# Mutating a minibinder against a RelE/ParE family toxin

A lone tryptophan, at the end of a helix, marks one edge of the binding site on this target, a type II toxin-antitoxin system RelE/ParE family toxin from Rhodobacterales. The same helix offers two tyrosines and three arginines, and a largely acidic helix and a short strand complete the site. Nothing here is measured: every structure and outcome is a computed prediction.

Target sequence: MPHLRLTRAARTDLREIYAYTYVEWGEQQADSYLDGLEQAMDRVAKGSATIRPLQSKHPNMLKLKQGRHLIVLRETGDDQILVVRVLHERMDIDAHLGGQ

Starting binder, 93 residues long: MTAEEAFEKFKKAFKKRKGIDLDFEIEFDEDEEDPEEVEELGEAALKIAEELWDKGKIKSEEEVKRFVLKMRGFATGSSLEKLRKVREAIKKQ

The binder meets the site with helices 2, 3 and 4 and nearby loops. Each mutant is made from and compared with the parent, the best design so far.

Mutant 1. Under E37R, the predicted affinity moves downward. Glu37, in binder helix 2, rests against target Arg8 and forms salt bridges with target Arg11 and Arg15. Arginine gives up both bridges and puts a positive charge near Arg8, which also loses its pairing with binder Glu40. This basic patch probably needs an acidic partner, and the starting design remains the parent.

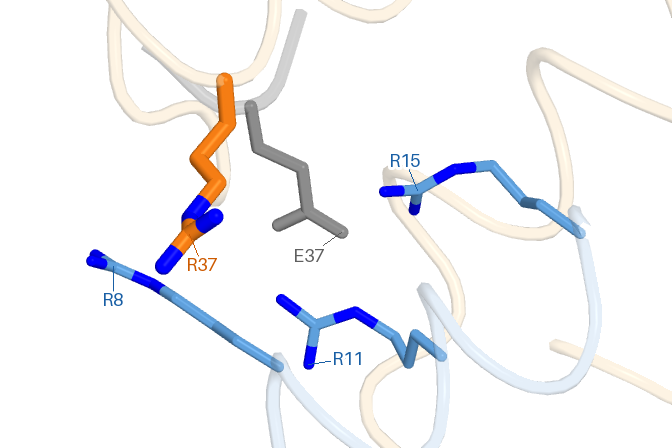
E37R, with the old side chain in gray, the new one in orange, and target Arg8, Arg11 and Arg15 in blue. The close-ups each come from a single predicted structure, whose polar contacts are dashed; the text goes by what most predictions agree on, which may be fewer bonds.

Mutant 2. The binder with K57R is a stronger predicted hit than the parent. Lys57, in the loop after binder helix 2, only grazes the target from Tyr22 to Gly26. Arginine lies against Tyr22, Trp25 and Gly26 and hydrogen bonds to the backbone of Val23 and Glu24, while binder Lys55 gains contact with Val23. The flat guanidinium group, rich in hydrogen bond donors, plausibly suits the exposed carbonyls at a helix end. K57R is carried forward.

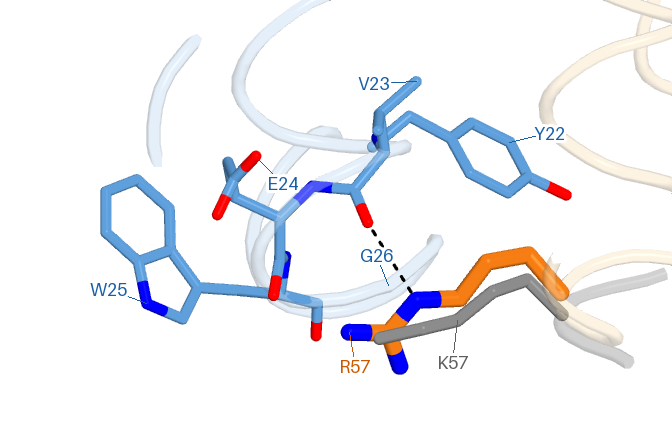
K57R beside target Tyr22, Val23, Glu24, Trp25 and Gly26.

Mutant 3. The F67R variant, set against the parent, is predicted to be a far weaker binder. Phe67, in binder helix 3, sits against target Tyr22. The mutant cannot be placed reliably on the target, so there are no new contacts to interpret. A charged group may be poorly tolerated where a nonpolar ring meets the tyrosine.

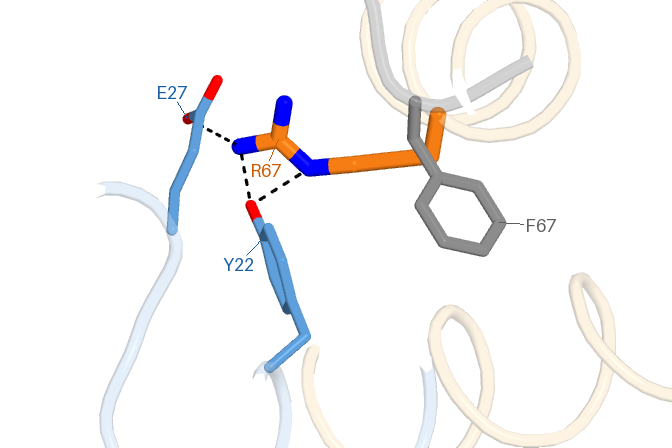
F67R with target Tyr22 and Glu27.

Mutant 4. With K70R, computed binding comes out stronger than for the parent. Lys70, in binder helix 3, touches and hydrogen bonds to target Tyr18 and bridges to target Glu27 and Asp31. Arginine keeps only the Tyr18 packing and the Asp31 bridge. Elsewhere, binder Leu83 settles onto target Leu6, though several polar contacts disappear and some like charges draw closer. Better packing may outweigh those costs, but the contacts do not clearly explain the gain. K70R joins K57R in the parent.

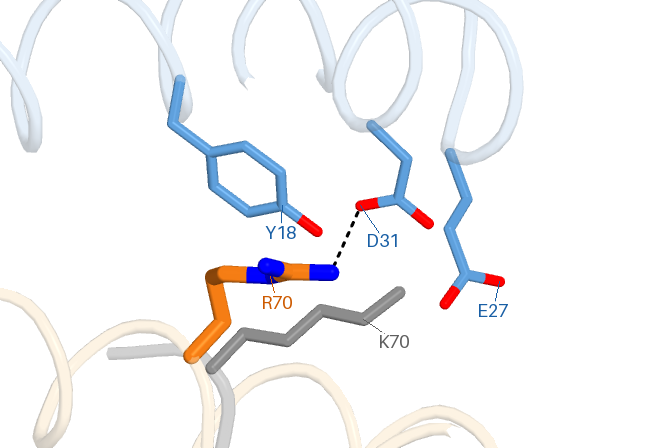
K70R with target Tyr18, Glu27 and Asp31.

Mutant 5. Under R57K, the modelled affinity drops. Restoring lysine to the binder loop removes the hydrogen bonds to the target backbone at Val23 and Glu24, along with the close fit against Tyr22, Trp25 and Gly26. Both side chains are positive, so arginine's advantage likely lies in its shape and hydrogen bonding. The parent keeps Arg57.

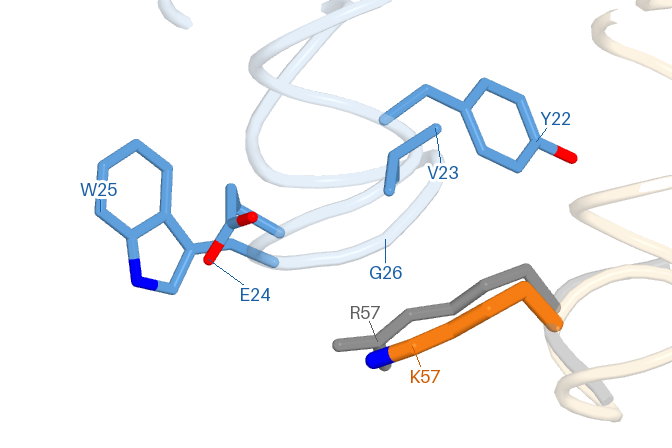
R57K beside the target stretch from Tyr22 to Gly26.

Mutant 6. The binder with F67V is a far weaker predicted hit than the parent. Valine still reaches target Tyr22, but binder Arg57 comes away from target Trp25 and Gly26. Since both a charged and a small nonpolar replacement fare badly, the bulky ring of binder Phe67 may be what holds this part of the interface in shape.

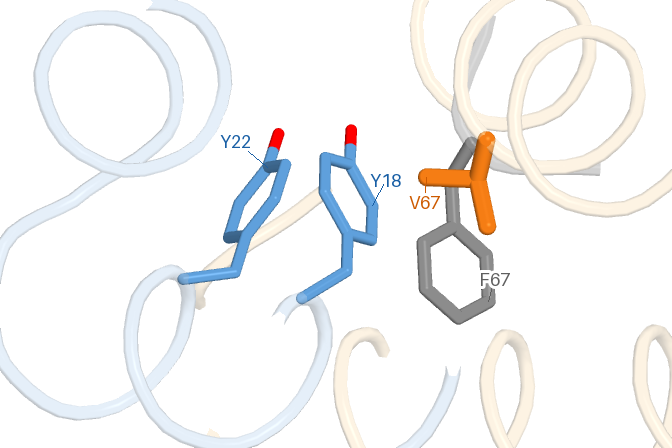
F67V with target Tyr18 and Tyr22.

Mutant 7. The L83H variant is expected to bind far more weakly than the parent. Leu83, in binder helix 4, nestles against Leu6 on the target strand, whereas histidine finds no lasting contact with the target. A flat, polar ring is probably a poor substitute in this leucine-to-leucine pairing.

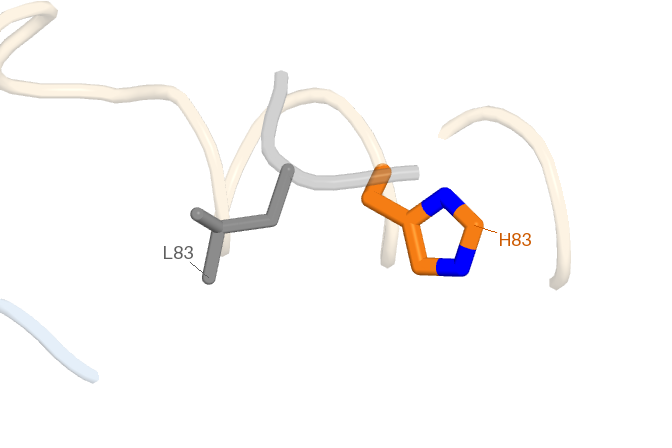
L83H, with the old binder laid onto the new pose and no target residue near enough to draw.

Mutant 8. With R57S, predicted binding comes out far weaker than for the parent. Serine merely brushes target Tyr22, and the packing and backbone hydrogen bonds made by binder Arg57 are gone. The penalty is larger than with lysine, which suggests that reach matters too: serine is too short to span the gap.

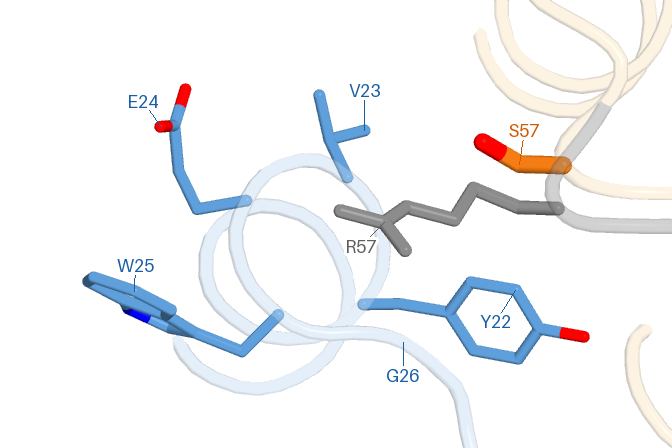
R57S with target Tyr22 through Gly26.

Mutant 9. Under L83V, the computed affinity moves downward. Valine only skims target Leu6 and Glu38, and across the interface binder Arg57 loses its packing against target Tyr22, Trp25 and Gly26. Valine costs less than histidine does, perhaps because it stays nonpolar, but leucine's extra length seems necessary to reach Leu6 properly.

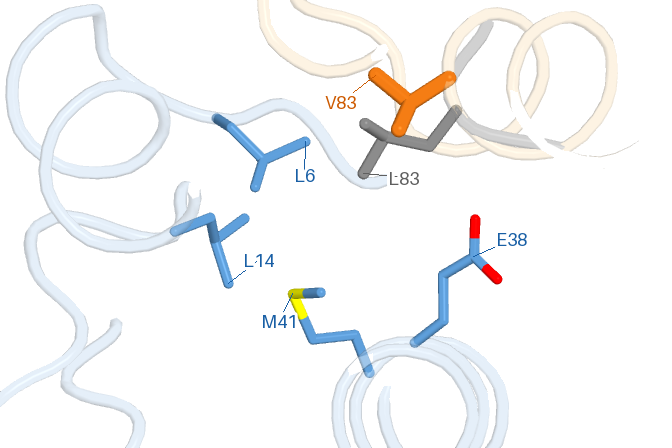
L83V with target Leu6, Leu14, Glu38 and Met41.

Mutant 10. The binder with S78N is predicted to be a hit comparable to the parent. Ser78, in the loop before binder helix 4, makes a backbone-to-backbone hydrogen bond with target Leu6. Asparagine preserves it and adds a contact with target Arg11, to no evident benefit. The main chain probably does the work here, and the parent retains serine.

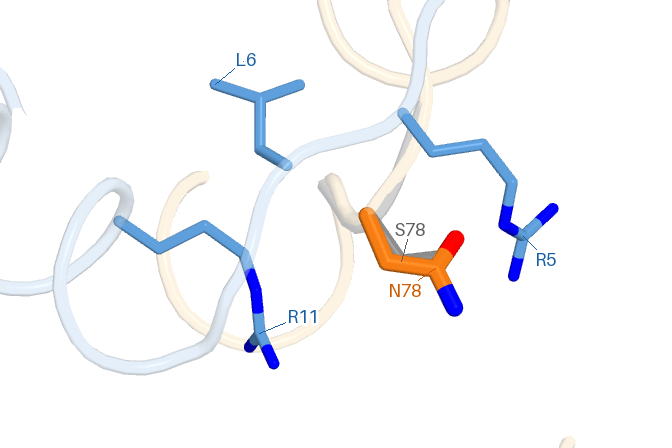
S78N with target Arg5, Leu6 and Arg11.

Mutant 11. The M71Y variant, set against the parent, is a weaker binder in the prediction. Met71, in binder helix 3, lies against target Arg15 and Tyr18. Tyrosine keeps only Arg15, and the backbone hydrogen bond from binder Phe74 to target Arg11 is lost. A flexible methionine may fit this space better than a rigid ring.

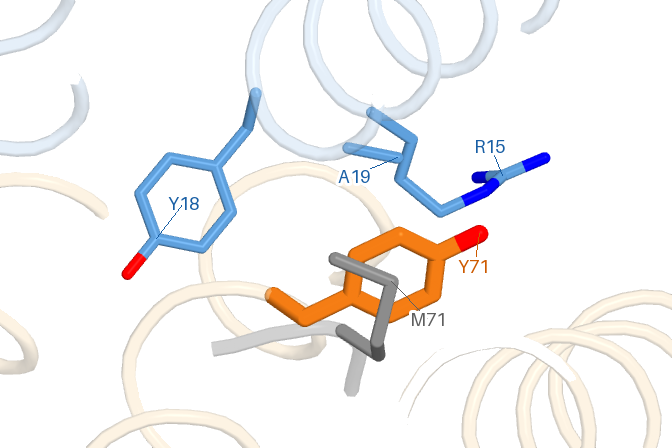
M71Y with target Arg15, Tyr18 and Ala19.

Mutant 12. With L80Q, modelled binding comes out far weaker than for the parent. Leu80, in binder helix 4, presses against target Leu4, Met41 and Asp42, and its backbone pairs with that of Leu4. Glutamine keeps the pairing and adds a hydrogen bond to Asp42, but its side chain leaves Leu4 and Met41. Binder Ser78 also loses its backbone bond to target Leu6. The new polar contact apparently cannot repay the lost hydrophobic packing.

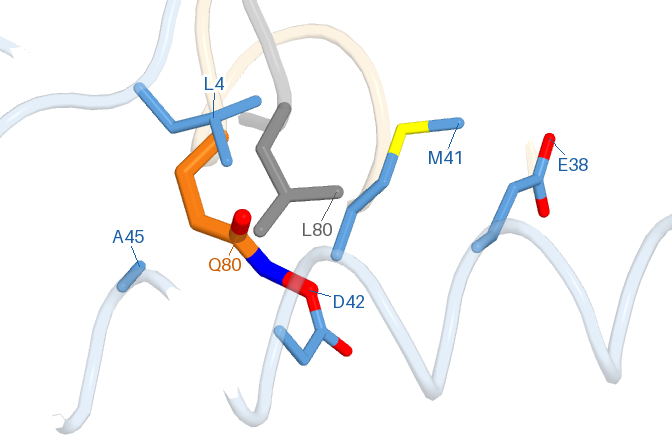
L80Q with target Leu4, Glu38, Met41, Asp42 and Ala45.

Mutant 13. Under R57V, the expected affinity falls. Valine holds on to target Tyr22, but misses Trp25 and Gly26 and has no side-chain donors for the target backbone. Binder Leu80 also loses its backbone bond to target Leu4. The surviving tyrosine contact may be why valine costs less than serine.

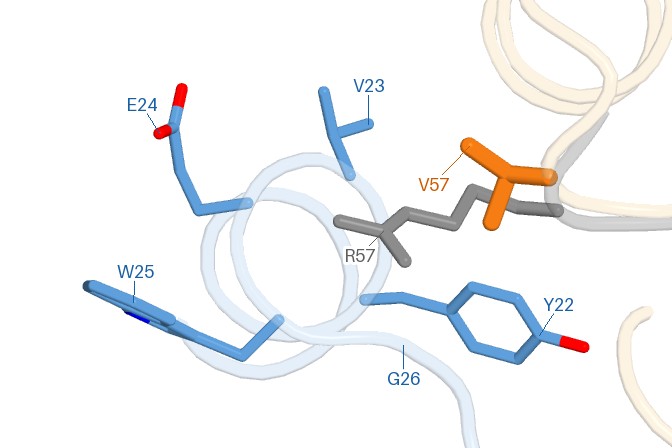
R57V alongside target Tyr22 to Gly26.

Mutant 14. The binder with F74L is a stronger predicted hit than the parent. Phe74, in binder helix 3, sits among target Leu14, Arg15, Tyr18 and Leu34. Leucine keeps all four contacts, although target Arg11 loses its hydrogen bond with this residue and its salt bridge with binder Glu37. Binder Leu41 and Ala75 now meet target Arg15, and binder Phe67 replaces Met71 against target Tyr18. The smaller side chain may let its neighbors settle closer. F74L is carried forward.

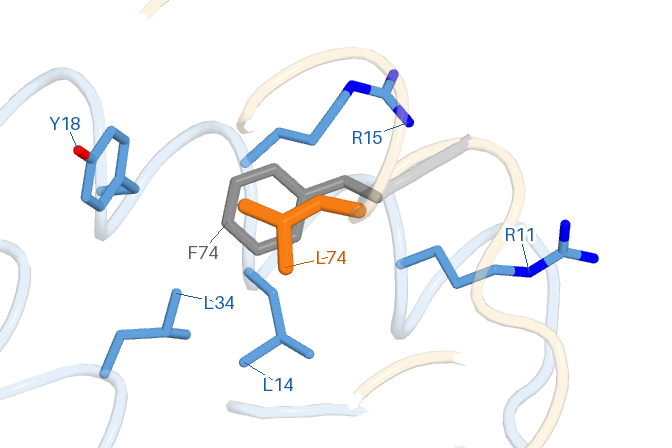
F74L with target Arg11, Leu14, Arg15, Tyr18 and Leu34.

Mutant 15. The G77P variant is computed to bind far more weakly than the parent. Gly77, in the loop after binder helix 3, lightly touches target Leu6 and Arg11, while proline makes no consistent contact. Salt bridges reshuffle, and binder Arg70 and Leu74 part from target Leu34 and Leu14, respectively. Glycine allows backbone angles that proline forbids, so a distorted loop is a plausible cause.

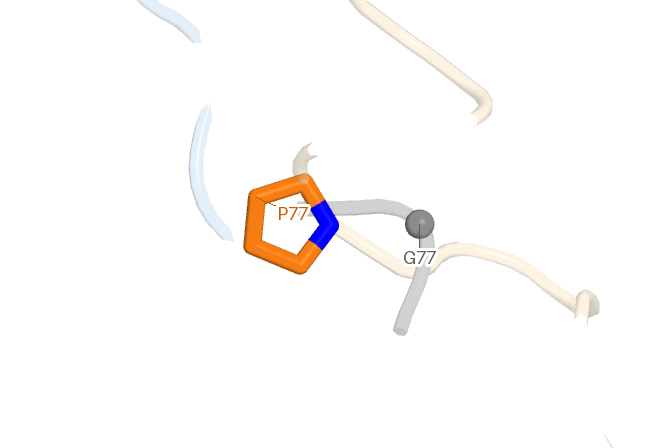
G77P, with the old binder superposed on the new pose and no target residue close enough to show.

Mutant 16. With K82R, predicted binding comes out far weaker than for the parent. Neither side chain at this position in binder helix 4 stays in touch with the target. Binder Leu41 loses its contact with target Arg15, while binder Glu37 gains salt bridges to target Arg11 and Arg15. These shifts do not explain so large a drop, and Lys82 stays.

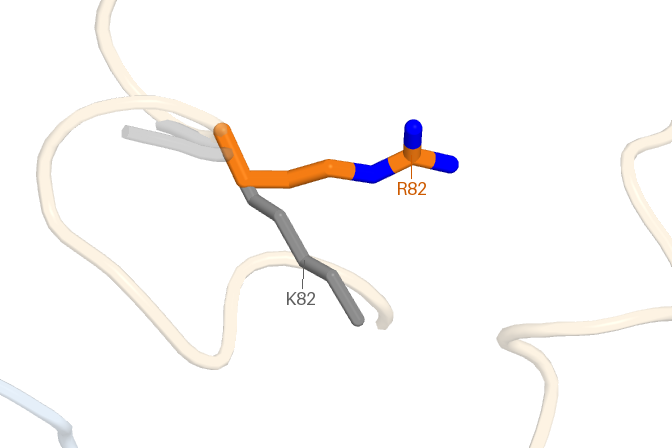
K82R, with no target residue near enough to draw.

The best design is mutant 14, which carries K57R, K70R and F74L. It is predicted to bind far better than the starting design, and its interface is modelled with confidence.

Final sequence: MTAEEAFEKFKKAFKKRKGIDLDFEIEFDEDEEDPEEVEELGEAALKIAEELWDKGRIKSEEEVKRFVLRMRGLATGSSLEKLRKVREAIKKQ

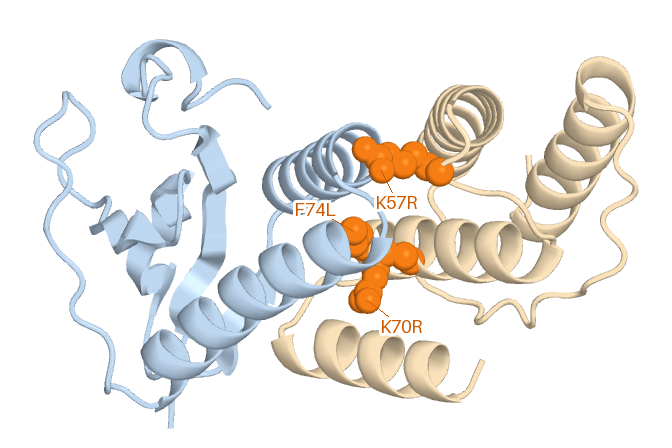
The final complex, with the target in pale blue, the binder in pale orange, and the side chains changed by K57R, K70R and F74L as orange spheres.

Against this target, the predictions favor a binder with well-fitted nonpolar side chains: phenylalanine at 67 against target Tyr18 and Tyr22, methionine at 71 against target Arg15, and leucine at 74 among target Leu14, Tyr18 and Leu34. They also favor leucine at 80 for target Leu4 and Met41, and at 83 for target Leu6. Binder position 78 pairs with the target strand through its backbone and accepts serine or asparagine.

Around that core, the predictions favor arginine at 57 for the helix end at target Trp25, arginine at 70 beside target Tyr18 and Asp31, and an acidic residue at 37 facing the target's arginines. They disfavor a positive charge at 37, shorter side chains at 57, 67 or 83, polar or charged replacements at 67, 80 or 83, tyrosine at 71 and proline at 77. Arginine at 82 is also disfavored, for reasons the contacts do not reveal.